Researcher: The target is a bacterial SnoaL-like domain-containing protein, possibly just one domain of it, and the binder is a 64-residue minibinder.

Target sequence: MSSSEAALALGRTFHQALVSADWSGIRALLHDDATWTLPGDNTISGTADGADAVVERAQRIASYGLDFKLLHLLVSRENLALSLHNTARREDVVLDEHLATVCRLRDGKIASIETYLSDVPGMNAFFV

Starting binder: GVDDDNVEEAFLEKVVEGDDVYYLAYLGYKNENGNRKLFIMQIDDLDDVEDFLDLFDDVEITEA

Folding the sequences together gives this model.
């Protein structure tokens, strides 16, 4: 299996674990010192430092009732991107965000996650 | 916005929808405030695909 094929398989596994709330499955994909950085000024923004913090952030995001639609998996060198269309509704506030979750891989596990957002104000408005 | 100098991540995907074939370029960049932003652009011309691949080292075409 090529390194690109392995990265794509990891991305599918990550997304399936996210959708099914398989938090131990997410944890298994992370290095112990993995980090996750999200832009914005909201309840899920900033840097989560360490795999346990990364999993806690994923749990927190999911607790808002998001639909995590995977549009595309993309590979560039040792980076994996998940192109996601995340939607949710809370009373009169709608989340409708297209983002890229970019995972830097090391030895077949996620070393860091950096998320690129299309609508930072929308994220701030929803994640209160 | 997006400038070649502020791009941190670049990805390219080939998309086939029925008879239509086009490419989506994903550009992750840092804006003036330091926020990581996503810009997606469609590329229809193969010459522009080649220019994209020349501009960004080690980009692979992922097929949907």
């Amino acid at each position: 299996m090529s390194s690109s094929e392995a990265a794509l398989a990891l991305g599918r596994t990550f997304h399936q674990a996210l959708v099914s709330a398989d938090w131990s499955g997410i944890r298994a994909l992370l290095h112990d010192d993995a980090t996750w950085t999200l832009p914005g000024d909201n309840t899920i923004s900033g840097t989560a430092d360490g795999a346990d913090a990364v999993v806690e952030r994923a749990q927190r995001i999911a607790s808002y009732g998001l639909d995590f639609k995977l549009l595309h998996l993309l590979v560039s060198r040792e980076n994996l991107a998940l192109s996601l269309h995340n939607t949710a509704r809370r009373e009169d506030v709608v989340l409708d965000e297209h983002l890229a979750t970019v995972c830097r891989l090391r030895d077949g596990k996620i070393a860091s996650i950096e998320t690129y957002l299309s609508d930072v104000p929308g994220m701030n408005a929803f994640f209160v | 916005g997006v400038d070649d100098d502020n791009v941190e991540e670049a990805f390219l995907e080939k998309v086939v929808e029925g008879d239509d074939v086009y490419y989506l370029a994903y550009l992750g960049y840092k804006n003036e405030n330091g926020n990581r932003k996503l810009f997606i652009m469609q590329i229809d011309d193969l010459d522009d695909v080649e220019d994209f691949l020349d501009l960004f080292d080690d980009v692979e075409i992922t097929e949907a």

Where is the site?

Modeller: Mostly on the target's strands, where L74, V102 and Y116 offer packing surface, with charged R77 and E114 alongside. All structures and effects here are computed, not measured. Each step makes replacements in the parent, the best binder so far.

Researcher: What is the expected effect of A10L/R36E on binding?

Modeller: It is expected to diminish binding greatly. Binder A10 makes a backbone hydrogen bond to target S76, and binder R36 forms a salt bridge with target E114. The variant has no reliable placement. Glutamate may repel E114, but the two replacements cannot be judged separately.

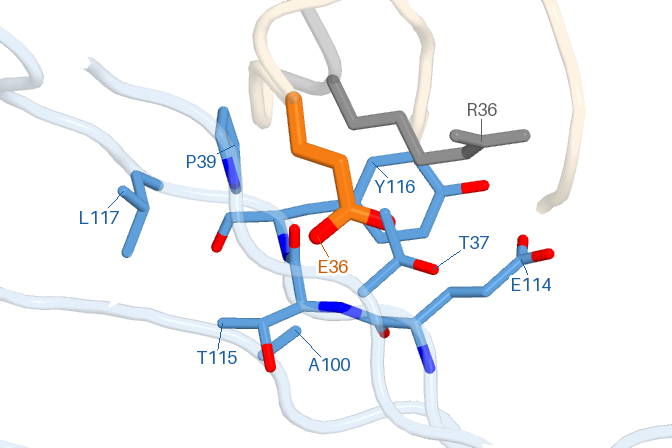
R36E overlaid on the parent's pose near target E114, Y116 and L117, with the old side chain gray, the new one orange and target residues blue. Here and below, any dashes link polar atoms that lie close in one sampled model; the description keeps to bonds found in a majority of the models.

Researcher: Does the T62K variant hold the target more tightly?

Modeller: Seemingly not; its predicted grip loosens sharply. The binder's loop threonine rests against target L74 and hydrogen-bonds to the backbone of V75. Long, charged lysine probably fits poorly there, and no convincing complex emerges.

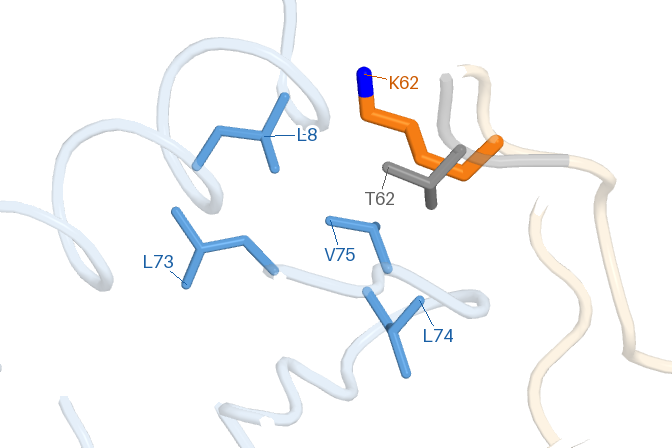
T62K beside target L73, L74 and V75.

Researcher: Briefly: F11A and binding?

Modeller: Predicted to impair it. On the binder's first strand, F11 lies against target L74, V75, S76, N79, A81 and V102. With alanine the docking becomes uncertain, probably because a methyl group cannot cover this largely nonpolar patch.

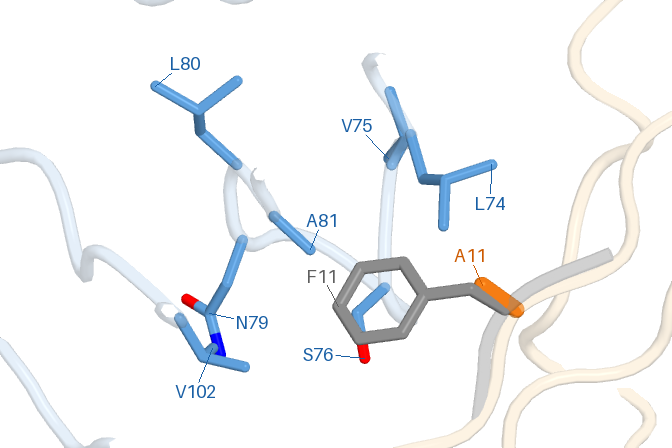
F11A with target L74, V75, A81 and V102.

Researcher: Might L55R be expected to bind more poorly?

Modeller: No; it should bind better, and it becomes the parent. Neither residue at this helix position keeps contact with the target. Binder E60 gains a backbone hydrogen bond to target S76, but the contacts offer no direct explanation.

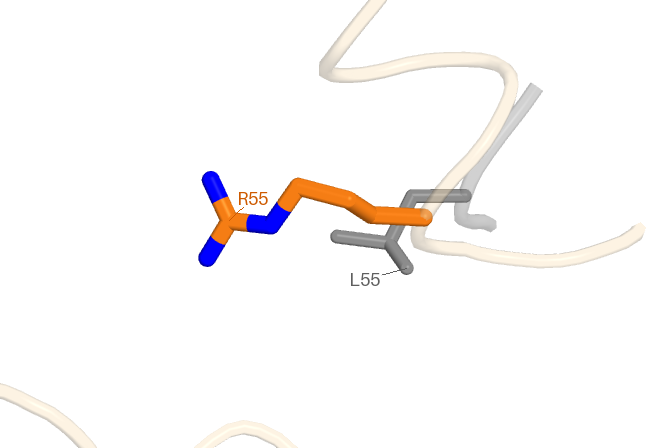
L55R, with no target residue near enough to draw.

Researcher: What should E9S/Y26R/R36V do to binding?

Modeller: It is expected to diminish it severely. The parent's E9 and Y26 hydrogen-bond to target N79 and S83 respectively, while its R36 pairs with target E114. With three strands altered, the binder finds no dependable position, and no single replacement can be blamed.

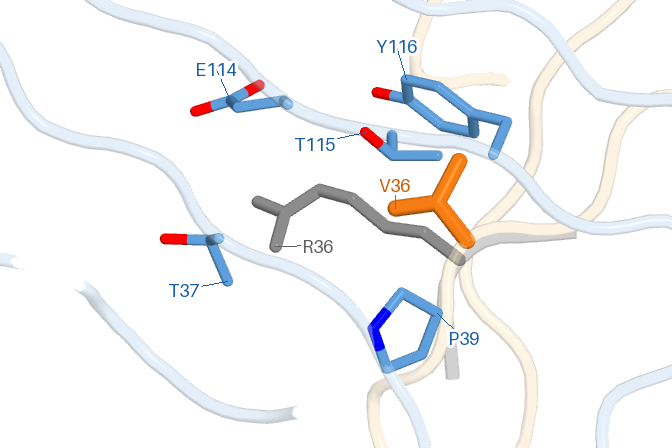
R36V overlaid on the parent's pose near target P39, E114 and Y116.

Researcher: Does D58T hold on more tightly?

Modeller: Seemingly not; the modelled grip is far looser. Threonine keeps this loop's contacts with target S76 and R77 and adds a backbone hydrogen bond to R77, while binder E60 loses its bond to S76. Removing negative charge near R77 may matter in this parent, though the contacts hardly explain so large a drop.

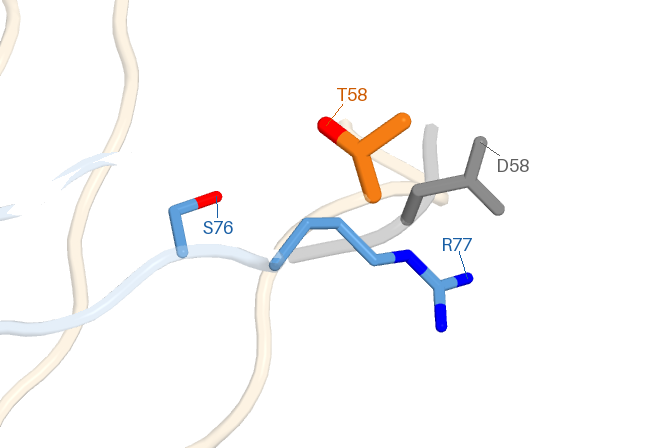
D58T beside target S76 and R77.

Researcher: Briefly: R36V alone and binding?

Modeller: Predicted to impair it badly. Binder R36 lies along target E114 and Y116 and pairs backbone to backbone with L117. Valine leaves the docking unresolved. It generally suits strands, but lacks the reach and charge for the E114 salt bridge, a likely cause.

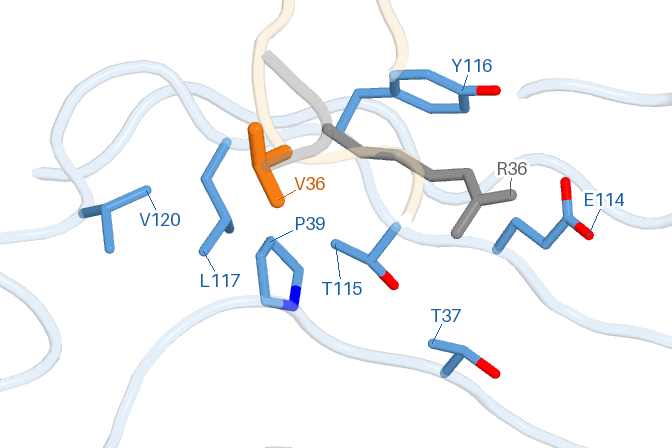
R36V overlaid on the parent's pose near target E114, Y116 and L117.

Researcher: Might E8R bind more poorly?

Modeller: Yes, poorer binding is expected. Arginine turns a like-charge encounter with target E114 into a salt bridge and keeps the hydrogen bond to Y116. That looks favorable, so local contacts do not explain the result. Elsewhere, binder E60 loses its backbone bond to target S76.

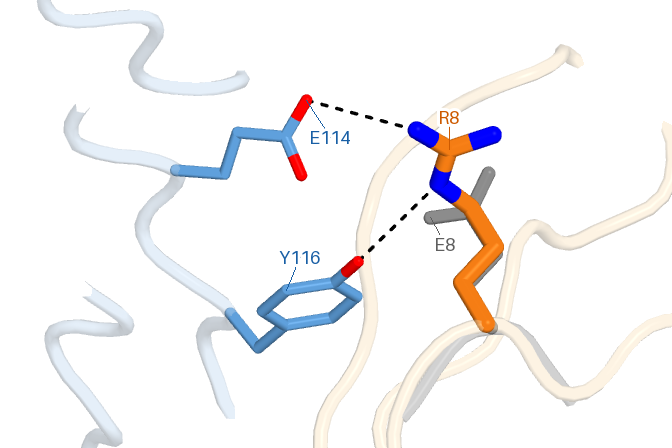
E8R with target E114 and Y116.

Researcher: What effect is expected from Y29N/L38V/D58K?

Modeller: Greatly diminished binding is expected. Binder Y29 grazes target Y116, binder L38 nestles against target L99, A100 and Y116, and binder D58 meets target R77. The variant cannot be placed reliably. Valine may fall short or lysine may repel R77, but neither effect is isolated.

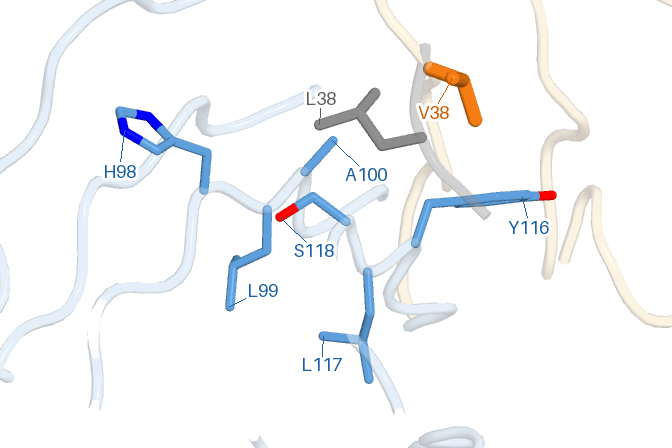
L38V overlaid on the parent's pose near target L99, A100 and Y116.

Researcher: Does D58A grip the target more tightly?

Modeller: Seemingly not; its computed grip loosens greatly. Aspartate leans on target R77 and makes a backbone hydrogen bond to S76, whereas alanine yields no trustworthy arrangement. Together with D58T, this suggests the loop benefits from an acid near R77.

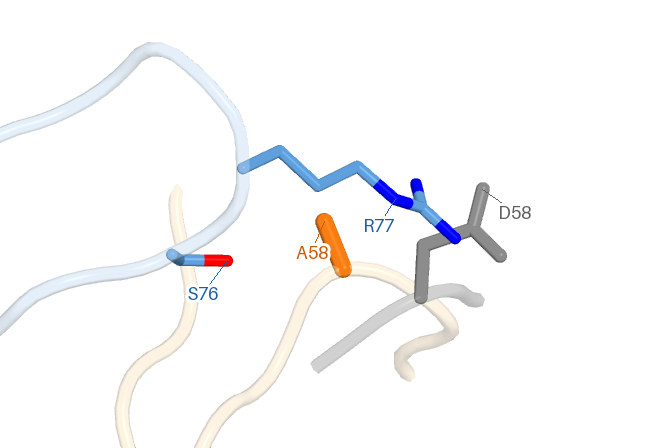
D58A beside target S76 and R77.

Researcher: Briefly: K37M/D57N and binding?

Modeller: Predicted to improve it, so both carry forward. Binder position 37 trades a hydrogen bond to the backbone of target S118 for packing against S118 and V120. Binder position 57 keeps its backbone bond to target R77. Methionine plausibly suits nonpolar V120, but either replacement could be responsible.

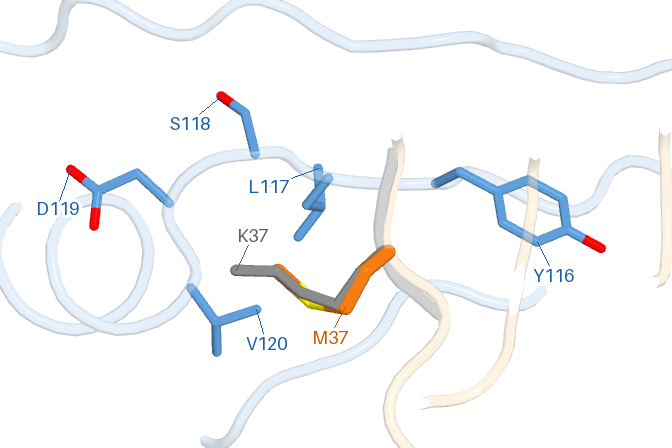
K37M with target S118, D119 and V120.

Researcher: Might L12R/L24M bind more poorly?

Modeller: Yes, much poorer binding is expected. Binder L12 only brushes target L74, and binder L24 sits against target H72. The variant has no credible binding position. Such modest contacts explain little, though the binder's own packing may be disturbed.

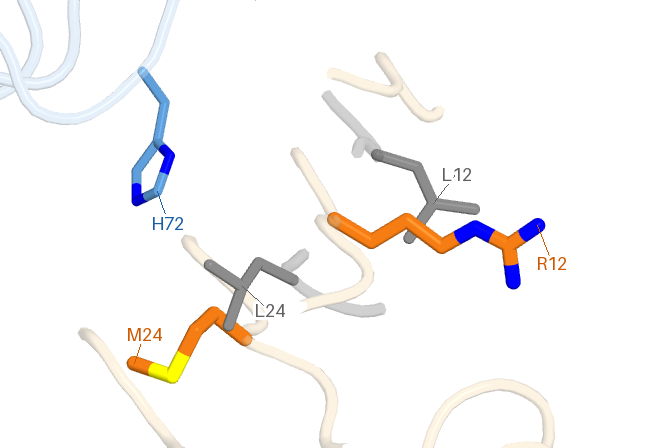
L12R/L24M near target H72.

Researcher: What is the expected effect of V59D?

Modeller: It should diminish binding. Valine skims target S76 and R77, while aspartate makes no lasting contact. Binder F11 and E60 gain contacts, but binder Y26 and E60 lose hydrogen bonds to target S83 and S76 respectively, and binder L24 leaves target H72. That rearrangement may cost more than it returns.

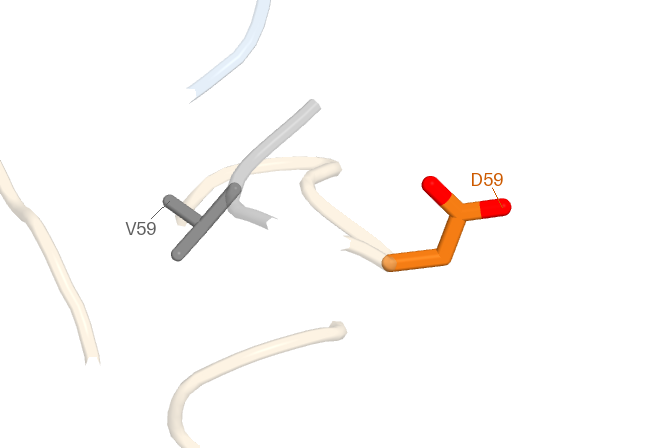
V59D with the parent overlaid on the new pose and no target residue near enough to draw.

Researcher: Does E13L hold the target more tightly?

Modeller: Seemingly yes, by prediction, and it joins the parent. Leucine gives up a hydrogen bond to target H72 but still presses against H72 and L74, while binder L24 loses contact with H72. A nonpolar side chain probably suits L74 better than a charged one.

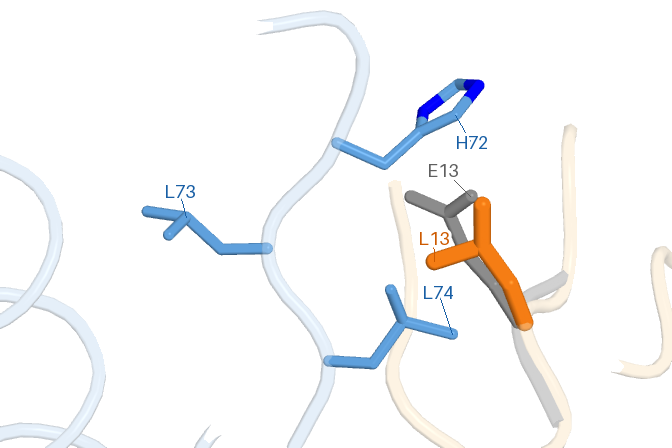
E13L with target H72, L73 and L74.

Researcher: Briefly: F11N and binding?

Modeller: Predicted to impair it severely. Of the broad patch under the phenylalanine ring, asparagine reaches only target L74. As with alanine, the likely problem is lost hydrophobic bulk.

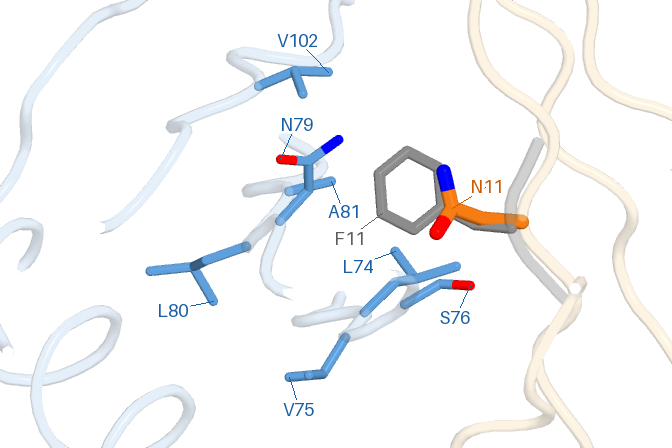
F11N with target L74, N79, A81 and V102.

Researcher: Might A64N bind more poorly?

Modeller: No; binding should be similar, and the parent stays. The binder's terminal alanine scarcely reaches target H72, and asparagine has no persistent contact, so little seems at stake. Binder L24 regains its contact with H72.

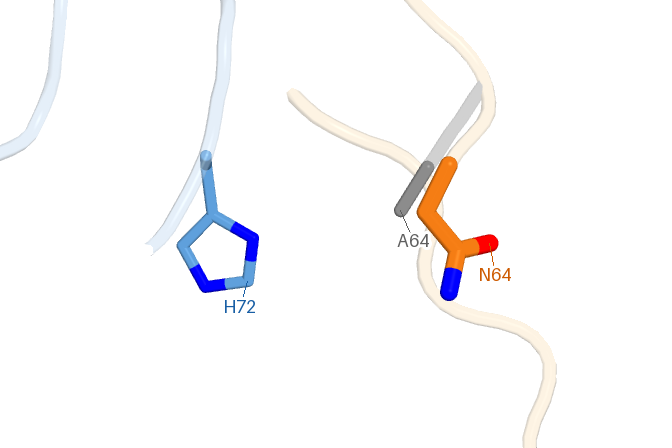
A64N near target H72.

Researcher: What effect is expected from E9K/D58V/V59D?

Modeller: They are expected to enhance binding, and all are kept. Binder position 9 loses its hydrogen bond to target N79 but lies against N79, V102 and Y116, and a salt bridge replaces its like-charge encounter with E114. In the binder's loop, V58 just grazes target S76, while D59 forms a salt bridge with target R77 and hydrogen-bonds to its backbone. Binder N57 gains a hydrogen bond to R77 too, and binder E60 exchanges target S76 for S4 and V75.

The loop's acid seems to have moved along by one position. That could explain why losing D58 and adding D59 are tolerated together after faring poorly apart, although no replacement can take sole credit.

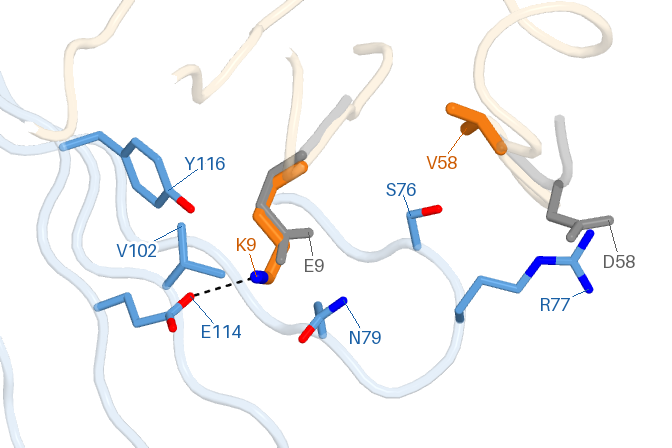
E9K/D58V with target S76, R77, N79, E114 and Y116.

Researcher: Which design is best overall?

Modeller: The one carrying E9K/E13L/K37M/L55R/D57N/D58V/V59D. It is predicted to bind far better than the start, with a confidently modelled interface.

Its sequence: GVDDDNVEKAFLLKVVEGDDVYYLAYLGYKNENGNRMLFIMQIDDLDDVEDFLDRFNVDEITEA

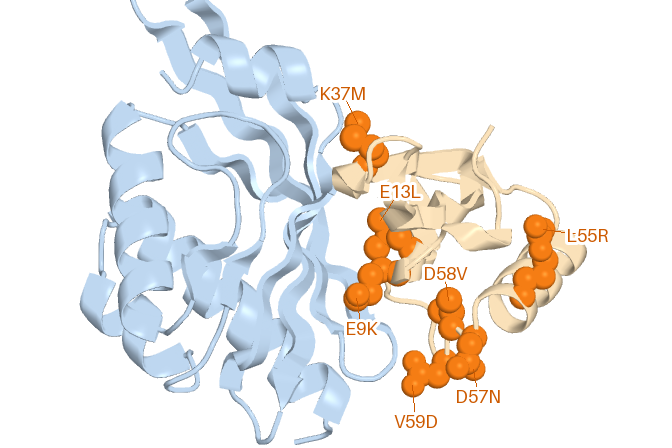
The whole final complex, with the target pale blue, the binder pale orange and side chains that differ from the start as orange spheres.

Researcher: What does this target want from a binder?

Modeller: The predictions favor a large hydrophobic ring at binder position 11, covering target L74, A81 and V102, and leucine at binder position 13, against target H72 and L74. They also favor arginine at binder position 36 for target E114, and a loop acid at 58 or 59 that reaches target R77.

Binder K9 and M37 look well matched to their neighbors, but are supported only in combinations, and R55 helps without steady contact. Binder Y26 and L38 supply packing that seems worth preserving, though neither is changed alone.

The predictions argue against shrinking the binder's F11, putting valine at 36 or lysine at 62, and removing the loop acid without supplying another. A new salt bridge is not enough by itself, as E8R shows, so each charge needs judging with its surroundings.